# Fitting a minibinder to a bacterial histidine phosphatase family protein

Our starting design was a 70-residue helical minibinder, lying with its second helix across the target, a bacterial histidine phosphatase family protein.

Target sequence: MKWILIRHGQTQGNREHRYIGCRTDEPLCPEGIAQLQNRHYPPVSRVFVSPMRRCVETADFLYPGVPQTIIGSFRECDFGDFENKNYAELNGRADYQAWIDSGGELPFPHGESRAQFAARCVTAFEQIRQQDEDCAVVAHGGTLMAIMEKFAVPEGGYFDFQAGNGEGFVMEEDGTYRRIAIK

Starting binder: SIKEEIDEALALLEALLKRTNSRFLYFLYEWFATLREMVESGDPNSEDHRALFRFKRKQIDKYIERIARR

Folding the sequences together gives this model.
């Protein structure tokens, strides 16, 4: 069996360069929907999906009629006080500068650290990983990176597994993988 | 062209991300990638794209200056 890991399609907040985390439940934008029309994904028997609307809509679009299981722990990182703000709105804030100076290692103020977020993503994937048939995960960029960092063969760093909106990976049972072709 | 300048910024960020586990640089990379897509699609707000590029490009330089002190 194979895992098809897919980052949700583009939203308006993504186009506005905002931190769109688990506190912002916006839909796909028209441009995001149009981009998905050019994506071809292997068929699956079940979709494990982040509860966020942008992920459910992506799963509905790409896998109409396929059973979905909501995985709460796949929701996007809690960006705390930076939620739904763009760079221009945050520039000049002392807390944002401190977070930048840490290289993003500090927790988001009143939010999650990268380590906390990654741990819940990995734990949730471990709990569902044993499947008899091909399955998809439709979630967020950070969710995919956390899973791939833990399980991919050959190993890579967290940021080696970046994927754009509607992009992702096909991962085999042994962790070997390929990027989903973009068209 | 702004497209070529964006591509240069993305290449620089990719190189930095291989050497540094910076979540800030990851978000900055995502923002440049989104900007490139918007420029490619012919978004009518082209002057906004140039202003946004200049703003974000300065953040790369500020970050490099910061890590040079580590």
């Amino acid at each position: 069996m194979k895992w098809i890991l897919i980052r949700h399609g583009q939203t308006q907040g993504n186009r506005e360069h905002r931190y769109i985390g688990c506190r912002t439940d916006e839909p796909l934008c028209p441009e995001g929907i149009a981009q998905l029309q050019n994506r071809h994904y292997p068929p699956v028997s079940r979709v494990f999906v982040s509860p966020m609307r942008r992920c459910v809509e992506t799963a509905d679009f790409l896998y109409p009629g396929v059973p979905q299981t909501i995985i709460g722990s796949f929701r996007e990182c809690d960006f705390g006080d930076f939620e739904n703000k763009n760079y221009a709105e945050l520039n000049g804030r002392a807390d944002y500068q401190a977070w930048i100076d840490s290289g993003g290692e500090l927790p988001f103020p009143h939010g999650e650290s990268r380590a906390q977020f990654a741990a819940r993503c990995v734990t949730a994937f471990e709990q569902i990983r044993q499947q008899d048939e091909d399955c998809a995960v439709v979630a967020h960029g950070g969710t995919l990176m956390a899973i791939m960092e833990k399980f991919a063969v050959p190993e890579g760093g967290y940021f080696d597994f970046q994927a754009g909106n509607g992009e992702g990976f096909v991962m085999e049972e042994d962790g070997t993988y390929r990027r989903i072709a973009i068209k | 062209s702004i497209k070529e300048e964006i591509d240069e910024a993305l290449a620089l960020l990719e190189a930095l991300l291989k050497r540094t586990n910076s979540r800030f640089l990851y978000f900055l990379y995502e923002w440049f990638a989104t900007l490139r897509e918007m420029v490619e699609s012919g978004d009518p707000n082209s002057e906004d794209h140039r202003a946004l590029f200049r703003f974000k490009r300065k953040q790369i330089d500020k970050y490099i200056e910061r890590i040079a002190r580590r």

Along helix 2, the binder's F24, F27 and W31 met an aromatic patch around target Y19, Y87 and W99. Helix 3 ran past target H17, Y87 and D101, while helix 1 reached target F159. All the structures and binding effects here were computed, and none were measured.

Each round mutated the template, meaning the best design so far, and was judged against it.

## Around target R7, R15 and H17

We began with E30D, and predicted affinity improved over the starting design. Both glutamate and aspartate formed a salt bridge with target R7. Aspartate is one methylene shorter, so it may have held the same charge at a more comfortable distance. This variant became the template.

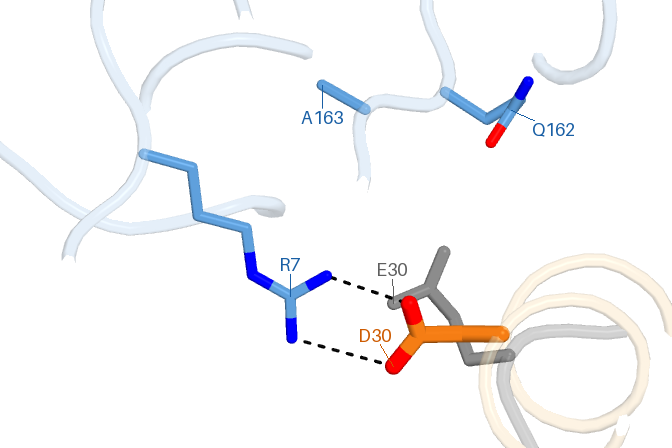
E30D beside target R7, Q162 and A163, with the old side chain gray, the new one orange and target residues blue. Dashes in these pictures mark polar contacts in a single prediction; the text follows the consensus of the predictions, so the two can differ.

Adding M38Q+L52D was predicted to tighten binding. Methionine had rested against target R15, whereas glutamine hydrogen-bonded to its backbone. Binder position 52, previously without a steady partner, now grazed target H17. Polar side chains plausibly suited this polar edge, though I can't divide the credit. Both mutations were carried forward.

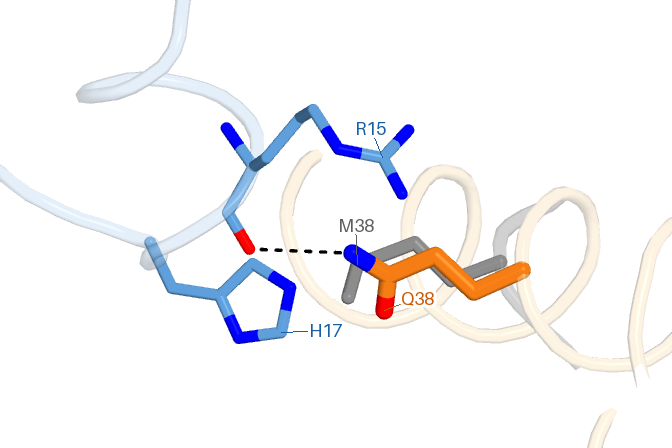
M38Q with target R15 and H17.

For L35K+K56R, the computed verdict was strongly detrimental. Binder L35 had only brushed target H17, while K56 had leaned on that histidine and hydrogen-bonded to it. The variant could not be placed reliably, leaving no new contacts to explain the loss. The template stayed.

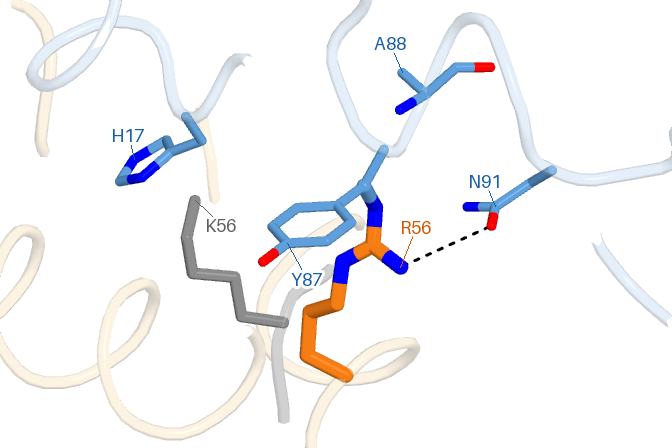
K56R with target H17, Y87, A88 and N91.

## The aromatic patch and its borders

With W31N+R70Q, the binder underperformed the template in the prediction. Tryptophan had spanned target H17, Y19 and Y87, but the small asparagine reached only H17. At the binder's tail, a hydrogen bond to the backbone of target D101 faded to a light touch, and binder K56 lost its bond to target H17. Any of these losses could have mattered.

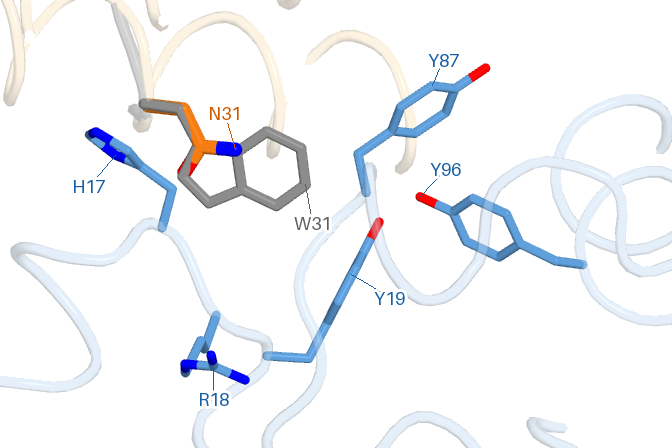
W31N among target H17, R18, Y19, Y87 and Y96.

After F27L+E37L, modelled affinity fell far below the template's. Leucine at binder position 27 kept target Y19 and W99 but lost F79, suggesting that it filled the aromatic patch less completely. E37L gave up faint contacts with target Q10 and Q35, and binder D43 ended up near the like-charged target E31. Neither mutation was kept.

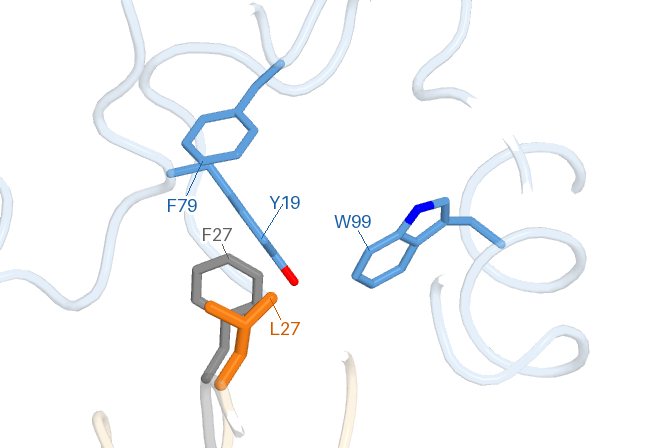
F27L with target Y19, F79 and W99.

Introducing F27M+Q38K was expected to make binding much weaker. It removed the ring that met target Y19, F79 and W99, along with the glutamine bonded to target R15. A lysine beside that arginine might have been repelled, but with no dependable pose, that remained a guess.

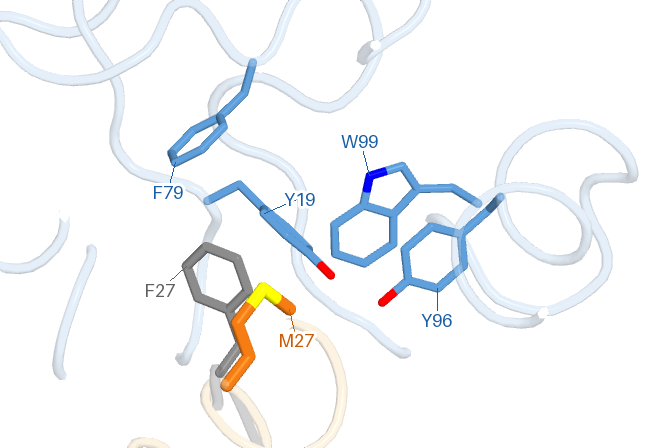
F27M with target Y19, F79, Y96 and W99.

Next came R23L+W31N, and the predicted effect was inconsequential, so the template stood. Binder N31 again reached only target H17. Binder L23 preserved the backbone hydrogen bond to target G103 and stayed against W99, G104 and R114, trading Y158 for F108 and F159.

Why did W31N fare differently this time? Perhaps removing a positive charge beside target R114 offset the lost tryptophan, or perhaps R70Q caused the earlier decline. These pairs couldn't tell us which.

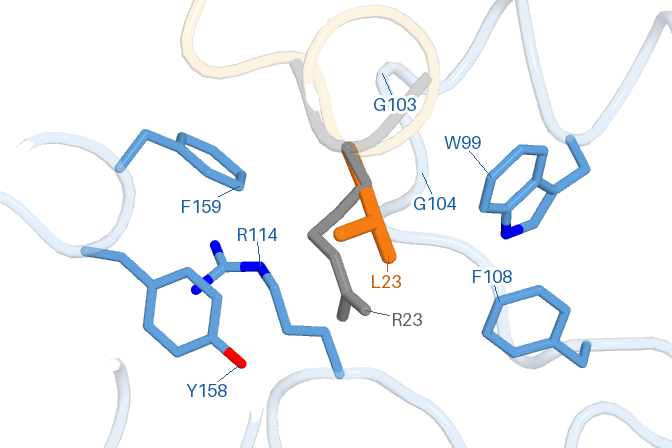
R23L among target W99, G103, G104, F108, R114, Y158 and F159.

## The flanks, from target Y158 to I100

Carrying K18W+N21V, the binder was predicted to fall far short of the template. Binder K18 had lain against target F159, and N21, in the loop before helix 2, had touched target Y158 and hydrogen-bonded to its backbone. Valine has no polar side chain and tryptophan needs more room, but no trustworthy pose emerged to test either explanation.

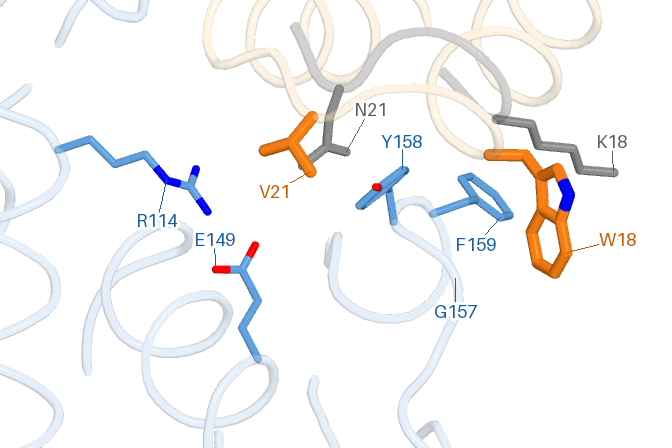
K18W+N21V with target R114, E149, G157, Y158 and F159.

With L35K+Y63R, computed affinity diminished. Binder K35 pressed more fully on target H17 than leucine had, while R63 replaced tyrosine's packing against target I100 with a hydrogen bond to its backbone. Elsewhere, the binder gained bonds to target G103, but its R23, F24 and W31 lost touch with target W99, Y87 and Y19, respectively. The new bonds may not have repaid the lost packing.

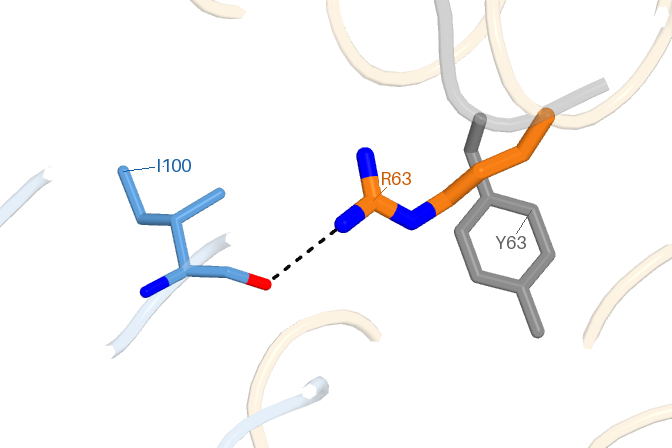
Y63R beside target I100, with the old binder laid onto the new pose.

Adding F24L+K56F was predicted to make binding much tighter. The smaller L24 let go of target Y87, kept W99 and I100, and settled against G103 with a backbone-to-backbone hydrogen bond. Binder F56 gave up lysine's hydrogen bond to target H17 but lay against both H17 and Y87.

Binder S22 also bonded to target G103, and binder F27 reached target F108, although some packing went, including binder W31 against target Y87. My reading is that leucine let the start of helix 2 sit closer while the new ring took over at Y87. Neither mutation was tried alone, and both entered the template.

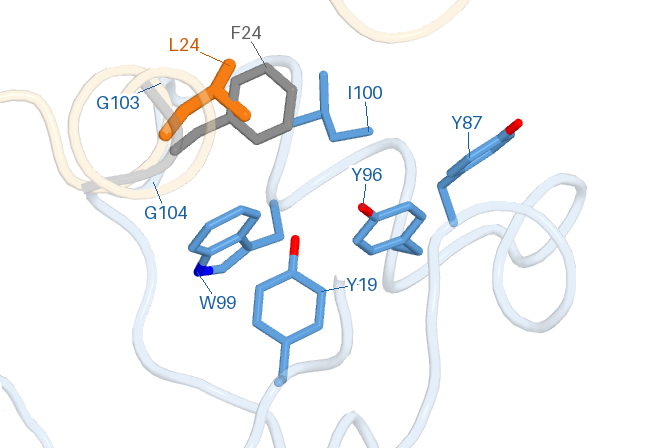
F24L among target Y19, Y87, Y96, W99, I100, G103 and G104.

For N21S+R69A, the computed verdict was neutral, and the pair was not adopted. Serine stayed against target Y158, and asparagine's hydrogen bond there gave way to one from the binder backbone to target R114, possibly an even trade. Binder position 69 had no lasting target contact before or after.

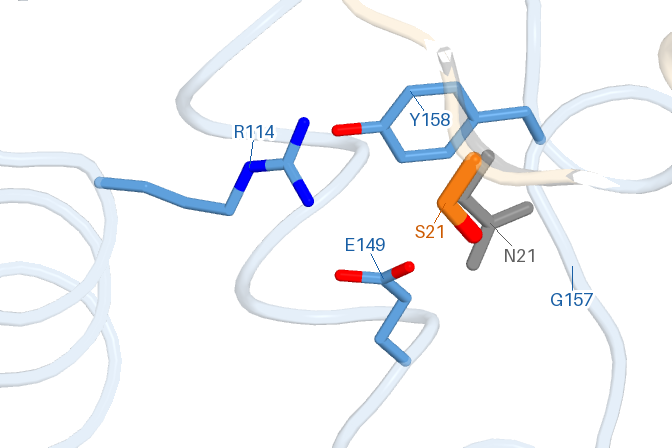
N21S with target R114, E149, G157 and Y158.

## Along helix 2 and across to target Y87

With L35H alone, the modelled binder greatly underperformed the template. Both side chains merely skimmed target H17, so the local contact didn't explain it. Farther off, binder W31 shifted from target Y19 to Y87, and binder F55 gained target N91 and I100. Hydrogen bonds vanished between binder E37 and target Q35, and between binder D52 and target H17. I suspect the leucine helped hold the helices in position.

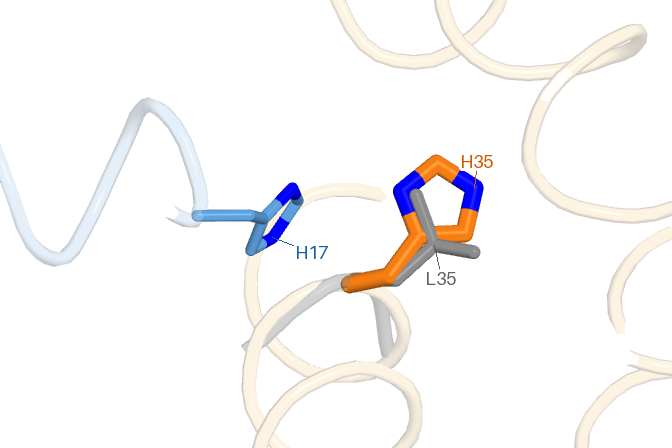
L35H beside target H17.

Following Y29K+F55A, predicted affinity dropped sharply. Tyrosine had rested on target Q162, which lysine scarcely reached. Alanine still met target Y87, though with far less surface to offer than phenylalanine, and binder D52 lost its hydrogen bonds to target H17 and Y87. Gains elsewhere, including a salt bridge from binder D43 to target R15, apparently failed to compensate.

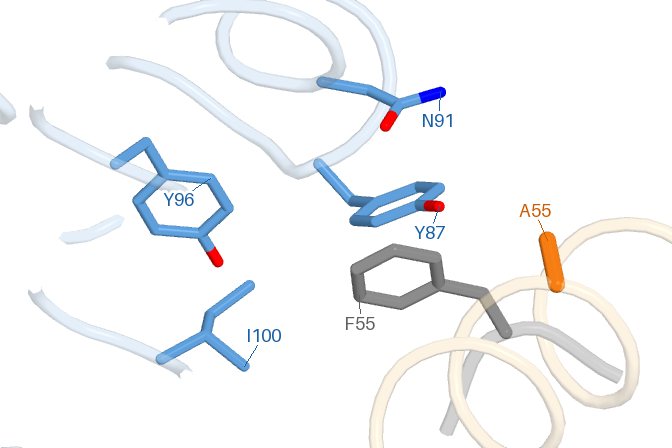
F55A with target Y87, N91, Y96 and I100.

Introducing E37Q was expected to leave binding about the same. Glutamine kept the hydrogen bond to target Q35 and added one to Q10, while binder D43 paired with target R15. The charge at binder position 37 thus seemed dispensable, and the extra contacts brought no clear benefit. The template kept its glutamate.

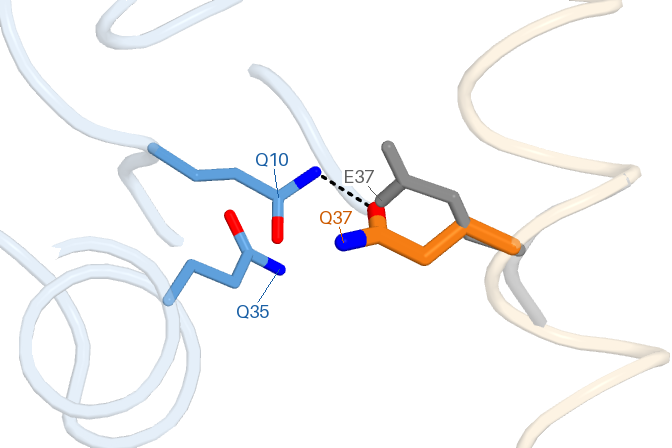
E37Q with target Q10 and Q35.

For Y26Q+Q38Y, the predicted effect was severely detrimental. Binder Y26 had nestled against target M145, Y158 and Q162, and binder Q38 had bonded to the backbone of target R15. Losing either interaction could have hurt, but the variant gave no reliable pose to inspect.

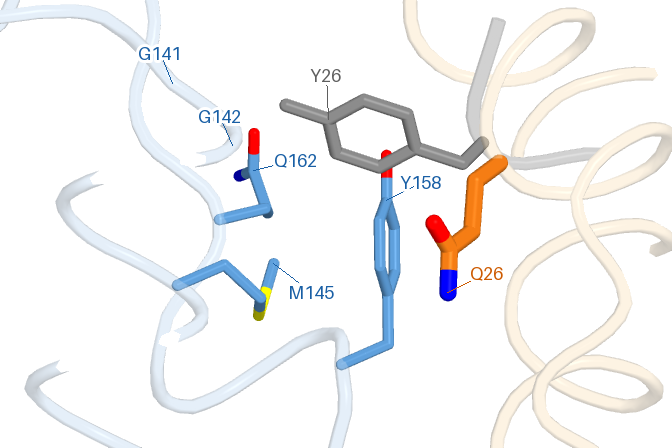
Y26Q among target G141, G142, M145, Y158 and Q162.

## The whole interface

The best design carried F24L+E30D+M38Q+L52D+K56F. It was predicted to bind far better than the start, with a confidently modelled interface.

Final binder: SIKEEIDEALALLEALLKRTNSRLLYFLYDWFATLREQVESGDPNSEDHRADFRFFRKQIDKYIERIARR

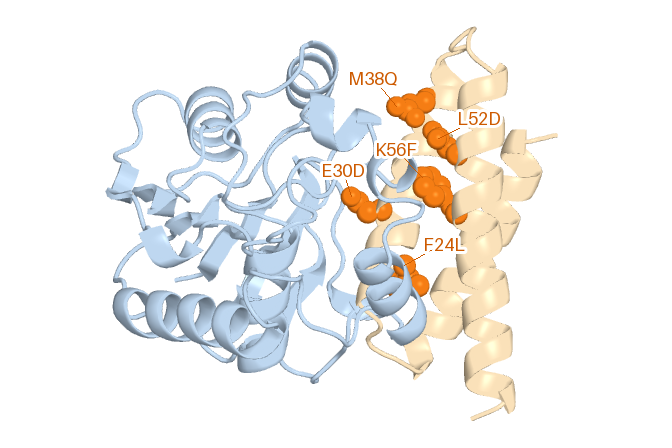
The final complex, with the target pale blue, the binder pale orange and side chains that differ from the start as orange spheres.

So what did this target want? The predictions favored a hydrophobic center on helix 2, with binder F27 among target Y19, F79, W99 and F108, flanked by binder Y26 and W31, although W31 was replaceable in one pairing. They favored binder L24 and F56 together, one bonding through its backbone to target G103 and the other laying a ring against target H17 and Y87. Around that center, they preferred a short acid at binder position 30 for target R7, and the polar pair Q38 and D52 for target R15, H17 and Y87.

Binder position 37 accepted either an acid or an amide. The clearest thing to avoid was histidine in place of binder L35, despite how little that leucine touched the target. Removing the rings at binder positions 26, 27, 29 or 55, or placing lysine at 35, also went with weaker predicted binding, though always alongside another mutation.